# Designing a minibinder against a DinB family protein

The surface covered by this binder consisted mainly of two loop segments on a DinB family protein from Chitinophagaceae. Both mixed small polar residues with hydrophobic ones, offering nonpolar patches to cover as well as backbone groups available for hydrogen bonding.

Target sequence: MKITQLIAAHLQEAFEGNNWSDVNVKDTLDGITFRQATHVTNASPNTIAALLYHMTFYNKAIKQRLQGIEPEISAANGFDLQPITSEHDWVQLKKNAFDTVNELASAIRDFPDERLPEESPVGKGSFYKKLQGVIEHNYYHLGQIVILKNLIKKSQVD

Starting binder, 66 residues: MMSLREFILLAVLSYKHDGISSEALAKIVAQNYPLYKGKDIPLDEEEIAKIIKELYKENGVKDREQ

In silico complex, binder last:
């Protein structure tokens, strides 16, 4: 059994299926319309859509690093989502998020276990540390999305 | 409803651990405050960025360089 298979499964559980936190992206976003996903709450200027875009941005960046490609990271740090103006735009953003995390999971499964302790070329720890970090990053922002969803549902009680 | 100043402070506190530059956060504020208020409000991103830079300094937030 490969450690990278365990890491990839752990990442995918944040998006779909059962995990320790009892929350995942798929179930959290179920029934969220584009108007809800772009609604600005009292909790933050950030929106559900912007957070999902940001998670996807970093999932793509980490996939590129595993493949030996240096990702382009601007000063906006993945918070440069273009306006979502339709349900179609929102559906496409969600599709891209799931496609990207599954592509990252595949790249993780293909990554050699013996390289996990190596220092990554970008620095800031081993490949193992970086992969655990991307899982942490997805759960951190999923928690923010859950709070925003709760606020949106509260504000829509008549 | 939050004033612009309150919204800027909330933005700084909300993003302080996300590594976003003051300029990029100012763009988010300028785009989203009118949406929050439900009306078209012309905002000066450079003035907002200046306020954000001061709040970053006061709250120990490292500004991301370009």
């Amino acid at each position: 059994m490969k450690i990278t298979q365990l890491i990839a499964a752990h990442l995918q559980e944040a998006f779909e299926g059962n995990n320790w936190s009892d929350v995942n992206v798929k179930d959290t976003l179920d029934g969220i319309t584009f108007r809800q996903a772009t609604h600005v709450t009292n909790a933050s200027p950030n929106t559900i859509a912007a957070l999902l875009y940001h998670m996807t941005f970093y999932n793509k960046a980490i996939k590129q690093r595993l493949q030996g490609i240096e990702p382009e990271i601007s000063a906006a740090n993945g918070f440069d989502l273009q306006p979502i103006t339709s349900e179609h735009d929102w559906v496409q953003l969600k599709k891209n998020a799931f496609d990207t995390v599954n592509e990252l999971a595949s790249a993780i499964r293909d990554f050699p276990d013996e390289r996990l302790p190596e220092e990554s070329p970008v620095g800031k720890g081993s490949f193992y540390k970086k992969l655990q970090g991307v899982i942490e990053h997805n759960y951190y922002h999923l928690g923010q999305i859950v709070i925003l969803k709760n606020l949106i549902k509260k504000s829509q009680v008549d | 409803m939050m004033s612009l100043r309150e919204f800027i402070l909330l933005a700084v506190l909300s993003y302080k651990h996300d590594g976003i530059s003051s300029e990029a956060l100012a763009k988010i504020v300028a785009q989203n405050y009118p949406l929050y208020k439900g009306k078209d409000i012309p905002l000066d991103e450079e003035e907002i960025a200046k306020i954000i830079k001061e709040l970053y300094k006061e709250n120990g937030v490292k500004d991301r360089e370009q």

All structures and effects on binding described here were computed estimates, and none was measured.

The first target segment ran from Val40 to Asn46 and the second from Ile73 to Phe79. The binder met them with its first two helices, the loop connecting those helices, and residues near both ends of its chain. Each mutant was made from, and compared with, the best design up to that point, called the parent sequence. Mutated positions always belong to the binder.

## 1. Gly19 to Tyr

Gly19, in the binder's connecting loop, only grazed target Asn77. Changing it to Tyr gave a predicted gain in affinity, and this mutant became the parent sequence.

The tyrosine lay lightly against target Ala75 and Asn77. Replacing glycine restricts backbone freedom and may have steadied the loop, but such faint contacts did not clearly explain the gain.

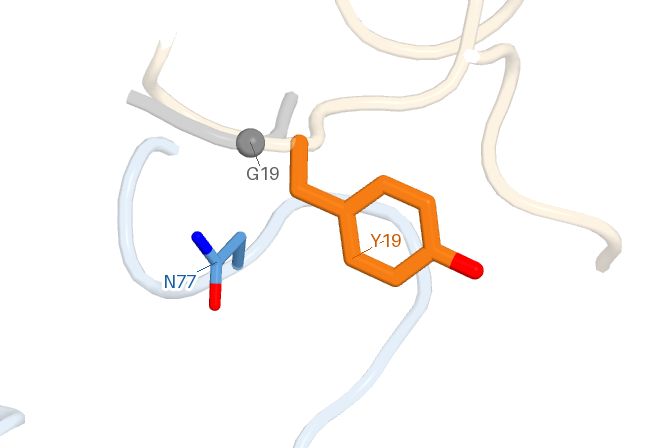
Gly19 to Tyr near target Asn77, with the old side chain in gray, the new one in orange and target residues in blue. The close-ups each come from a single predicted structure, whose polar contacts are dashed; a bond that most other predictions lack is treated as absent in the text.

## 2. Ile28 to Leu

Ile28, on helix 2, made only glancing contact with target Phe79. In the model, Leu appeared to leave the binder worse at binding the target, so Ile28 stayed.

Leu28 rested against target Pro45 instead. The two side chains are the same size but branch at different carbons, so the loss probably reflected shape. A new contact did not necessarily mean a better fit.

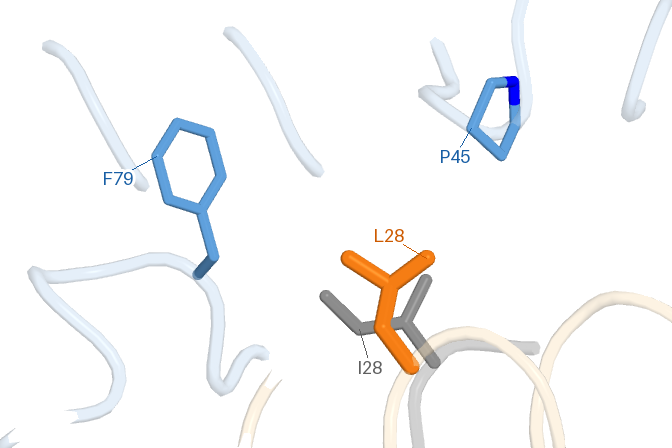
Ile28 to Leu, with target Pro45 and Phe79.

## 3. Leu10 to Val

Leu10, on helix 1, lay across target Ala43, Ser44 and Pro45. The Val mutant was predicted to bind about as tightly as the parent sequence and was not carried forward.

The shorter valine reached only Ser44. Leucine's additional reach apparently contributed little here.

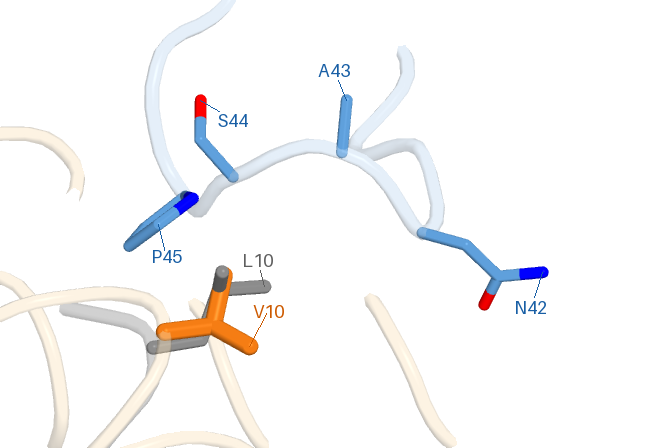
Leu10 to Val, with target Asn42, Ala43, Ser44 and Pro45.

## 4. Tyr19 to Asn and Ser21 to Ala

In the connecting loop, Tyr19 brushed target Ala75 and Asn77, while Ser21 sat against Ala75 and formed a backbone-to-backbone hydrogen bond with it. Together, the mutations brought a predicted loss of affinity, and neither was kept.

Both new residues preserved these contacts, and binder Arg64 additionally reached target Ile73. The contacts therefore did not explain the loss, which could have come from removing the aromatic ring, the serine hydroxyl or both.

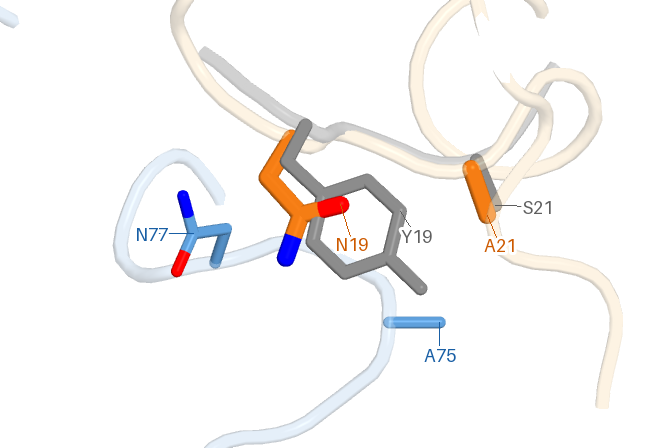
Tyr19 to Asn and Ser21 to Ala, with target Ala75 and Asn77.

## 5. Phe7 to Tyr and Asn32 to Asp

Phe7, on helix 1, covered target Val40 and Pro45. Asn32, on helix 2, also touched Val40 and hydrogen-bonded to the backbone of Pro45. The double mutant appeared far worse at binding in the model and was discarded.

It could not be placed reliably on the target. Proline's backbone can only accept a hydrogen bond, and aspartate lacks the donor that asparagine provides. The tyrosine hydroxyl may also have suited the nonpolar patch poorly, but the two effects could not be separated.

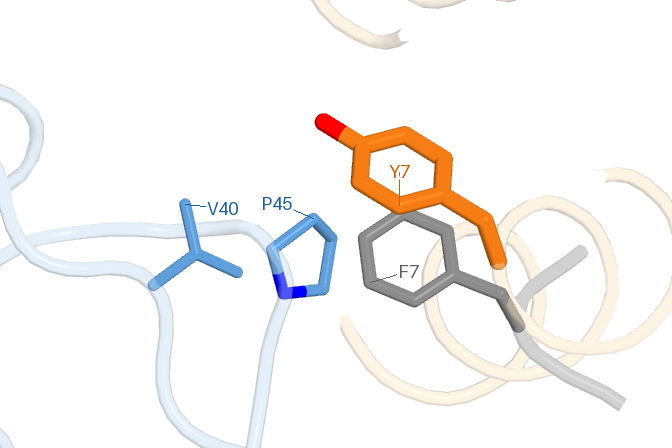
Phe7 to Tyr, with target Val40 and Pro45.

## 6. Ala24 to Met

Ala24, on helix 2, sat against target Ala76. The Met mutant was expected to bind less tightly than the parent sequence, which was retained.

Met24 touched Ala76 and extended to target Asp80. However, binder Ile20 lost contact with Ala76, and Ser21 lost its backbone hydrogen bond to target Ala75. The longer side chain probably pushed the neighboring loops apart.

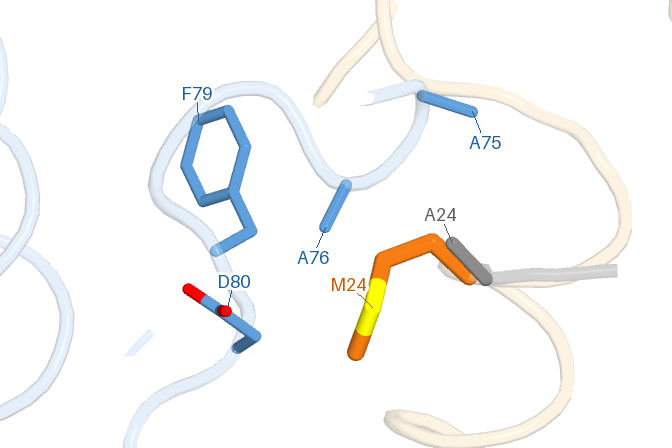
Ala24 to Met, with target Ala75, Ala76, Phe79 and Asp80.

## 7. Tyr36 to Val

In the parent sequence, Tyr36 on helix 2 spanned target Val40, Thr41 and Asn42 and hydrogen-bonded to Asn42. Predicted affinity fell with Val, and the mutation was dropped.

Val36 touched only Val40, although binder Arg64 gained close contact with target Asn77. A short nonpolar side chain apparently could not replace the tyrosine's reach along this loop.

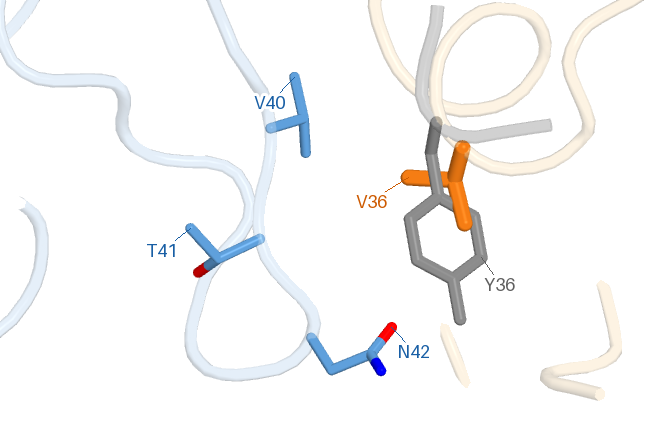
Tyr36 to Val, with target Val40, Thr41 and Asn42.

## 8. Ala24 to Asp and Arg64 to Val

Ala24 faced target Ala76. Arg64, in the binder's C-terminal tail, lay against target Ala75 and hydrogen-bonded to Asn77 and the backbone of Ser74. In the model, this pair of mutations left the binder much worse at binding, and both were rejected.

No dependable arrangement of the complex emerged. Aspartate would have put a charge against a methyl group, while valine could supply none of arginine's side-chain hydrogen bonds. Either might have been responsible.

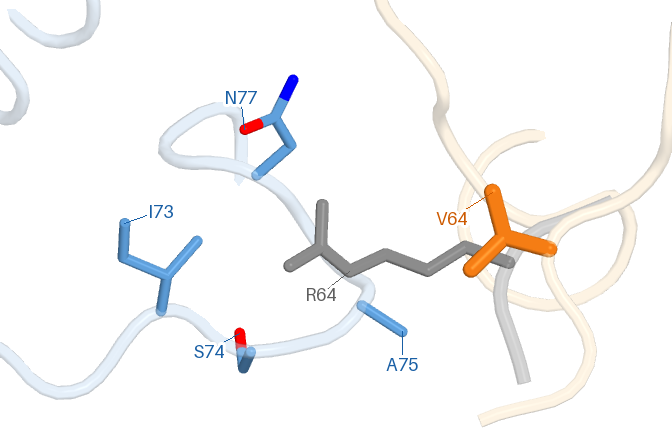
Arg64 to Val, with target Ile73, Ser74, Ala75 and Asn77.

## 9. Tyr36 to Asn

Tyr36 still covered target Val40 through Asn42, with a hydrogen bond to Asn42. The Asn mutant was predicted to bind about as tightly as the parent sequence, so tyrosine remained.

Asn36 touched Val40 and hydrogen-bonded to Asn42 and to the backbone of Val40 and Thr41. Binder Leu35 also came against Val40. These interactions plausibly compensated for the missing ring, in a way that valine could not.

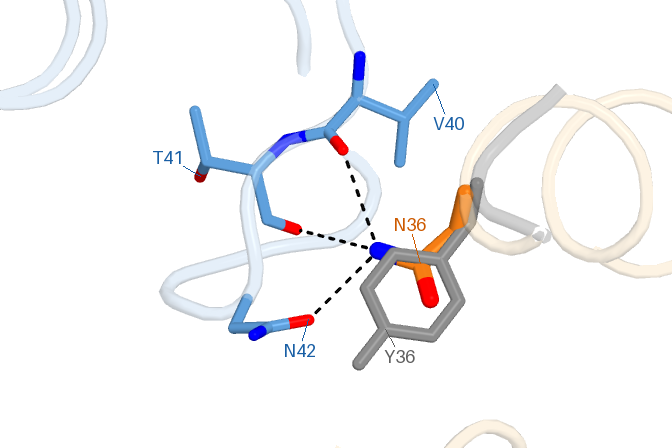
Tyr36 to Asn, with target Val40, Thr41 and Asn42.

## 10. Met1 to Ser and Glu65 to Ser

Met1, at the N terminus, had no persistent contact with the target, and Glu65, in the tail, just skimmed target Ala75. The double mutant showed a predicted affinity gain and became the parent sequence.

Ser1 likewise made no lasting contact, and Ser65 remained marginal. Elsewhere, binder Arg64 settled against target Asn77, while Tyr36 lost its hydrogen bond to target Asn42. These shifts offered no clear explanation, and neither serine could be credited individually.

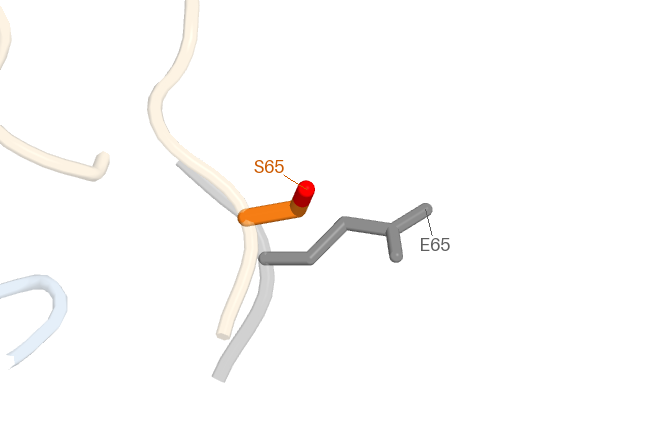
Glu65 to Ser, with no target residue close enough to be drawn.

## 11. Arg64 to Lys

Arg64 now lay against target Ala75 and Asn77, hydrogen-bonding to Asn77 and the Ser74 backbone. In the model, Lys appeared to weaken binding, and arginine was kept.

Lys64 preserved the interactions with Ser74 and Ala75 but lost those with Asn77. Since both residues are positively charged, the difference probably lay in arginine's broad guanidinium group, which can donate hydrogen bonds in several directions.

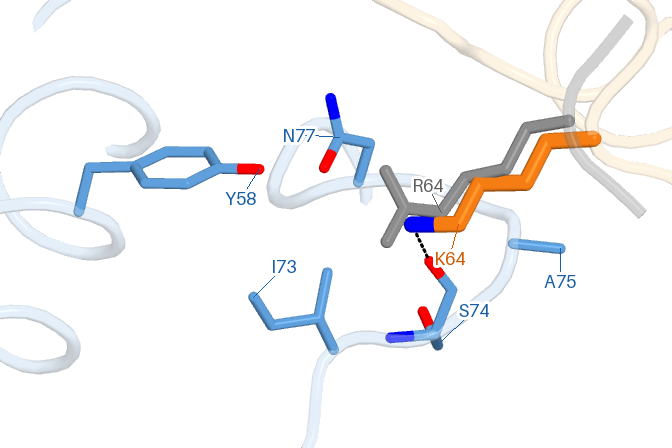
Arg64 to Lys, with target Tyr58, Ile73, Ser74, Ala75 and Asn77.

## 12. Tyr36 to Val in the updated parent sequence

Tyr36 continued to cover target Val40, Thr41 and Asn42, now without its hydrogen bond. This time the Val mutant was expected to bind far less tightly than the parent sequence, and it was set aside.

Valine again reached only Val40. With no hydrogen bond at stake, the result suggested that coverage of Thr41 and Asn42 mattered in itself. The contacts did not show why the penalty was larger than before.

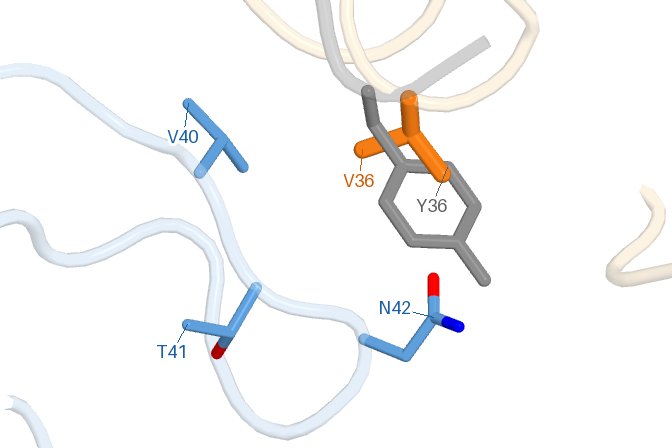
Tyr36 to Val in the updated parent sequence, with target Val40, Thr41 and Asn42.

## 13. Ala11 to Met

Ala11, on helix 1, sat directly against target Pro45. Met brought a large predicted loss of affinity, so alanine stayed.

The model gave no trustworthy placement for this mutant. Where a methyl group already reached the proline ring, there was probably no room for a long side chain.

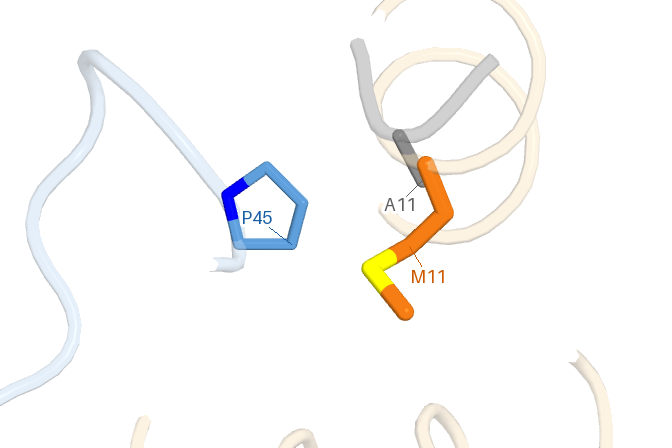
Ala11 to Met, with target Pro45.

## 14. Tyr15 to Met

Tyr15, on helix 1, contacted target Pro45, Asn46 and Phe79 and hydrogen-bonded to Asn46. In the model, Met appeared to make the binder far better at binding, and this mutant became the parent sequence.

Met15 touched the same residues without the hydrogen bond. Binder Ser14 and Ile28 now met Pro45, while Leu10 lost contact with it. The slimmer, flexible methionine may have let both helices fit more closely around the proline, outweighing the lost bond.

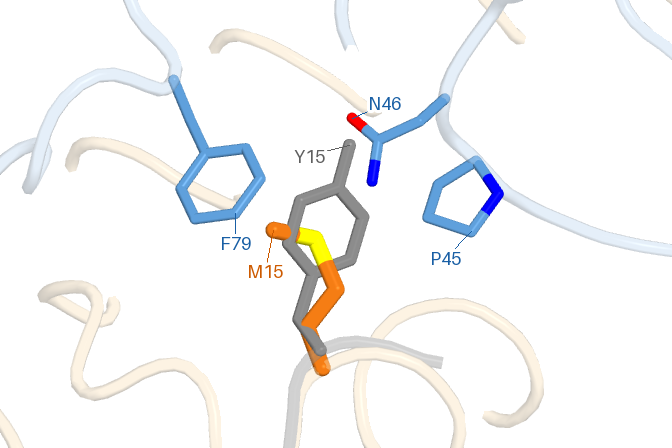
Tyr15 to Met, with target Pro45, Asn46 and Phe79.

## 15. Ala24 to Gln

Ala24 still rested against target Ala76. The Gln mutant was predicted to bind much less tightly than the parent sequence and was not kept.

Gln24 touched Ala76 and target Phe79 and hydrogen-bonded to the Phe79 backbone, while binder Arg64 gained a hydrogen bond to the backbone of target Ile73. Yet binder Ile20 lost Ala76, just as it had with Met24. Crowding probably cost more than the new bonds supplied.

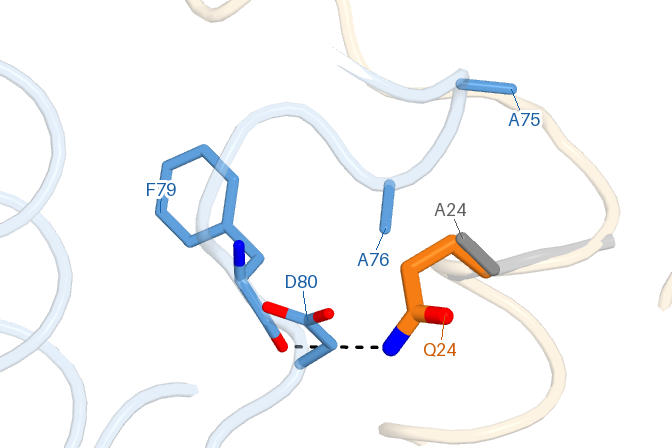
Ala24 to Gln, with target Ala75, Ala76, Phe79 and Asp80.

## 16. Ile20 to Asn

Ile20, in the connecting loop, lay against target Ala76 and Phe79. Predicted affinity dropped sharply with Asn, and the parent sequence was retained.

The binder's position on the target became uncertain. A polar amide was probably a poor substitute for isoleucine against a methyl group and an aromatic ring.

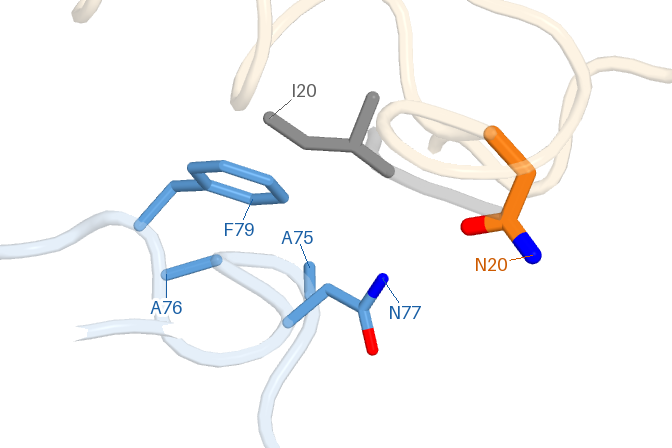
Ile20 to Asn, with target Ala75, Ala76, Asn77 and Phe79.

## What this target wanted from a binder

The best design was mutant 14, which carried Met1 to Ser, Tyr15 to Met, Gly19 to Tyr and Glu65 to Ser. Its interface was modelled with confidence, and it was predicted to bind far better than the starting binder.

Final binder: SMSLREFILLAVLSMKHDYISSEALAKIVAQNYPLYKGKDIPLDEEEIAKIIKELYKENGVKDRSQ

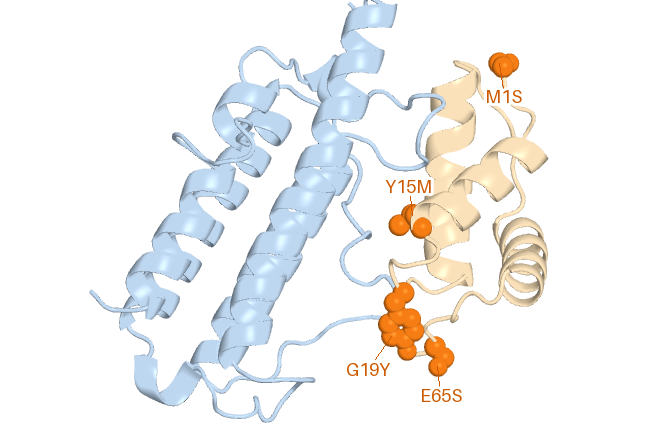
The final complex, with the target in pale blue, the binder in pale orange and side chains that differ from the start as orange spheres.

Around target Pro45, the predictions favored a close, mostly nonpolar fit: small Ala at binder position 11, flexible Met over Tyr at 15, and Ile over Leu at 28. Position 10 tolerated Val. Phe7 and Asn32 also lined this patch, though they were tested only together. Along target Val40 to Asn42, position 36 did best with either Tyr for coverage or Asn for hydrogen bonding, the latter tested only in an earlier parent sequence.

At target Ala76 and Phe79, the predictions favored hydrophobic Ile20 beside small Ala24. Binder Asp18 and Ser21 supplied backbone hydrogen bonds to target Asn77 and Ala75, and Arg64 bridged target Ser74 and Asn77. Tyr19 and the paired serines at 1 and 65 were also favored, for less clear reasons.

The predictions argued against long side chains at 11 and 24, polar Asn at 20, Val at 36 and Lys at 64, and against adding hydrogen bonds at the expense of a close fit.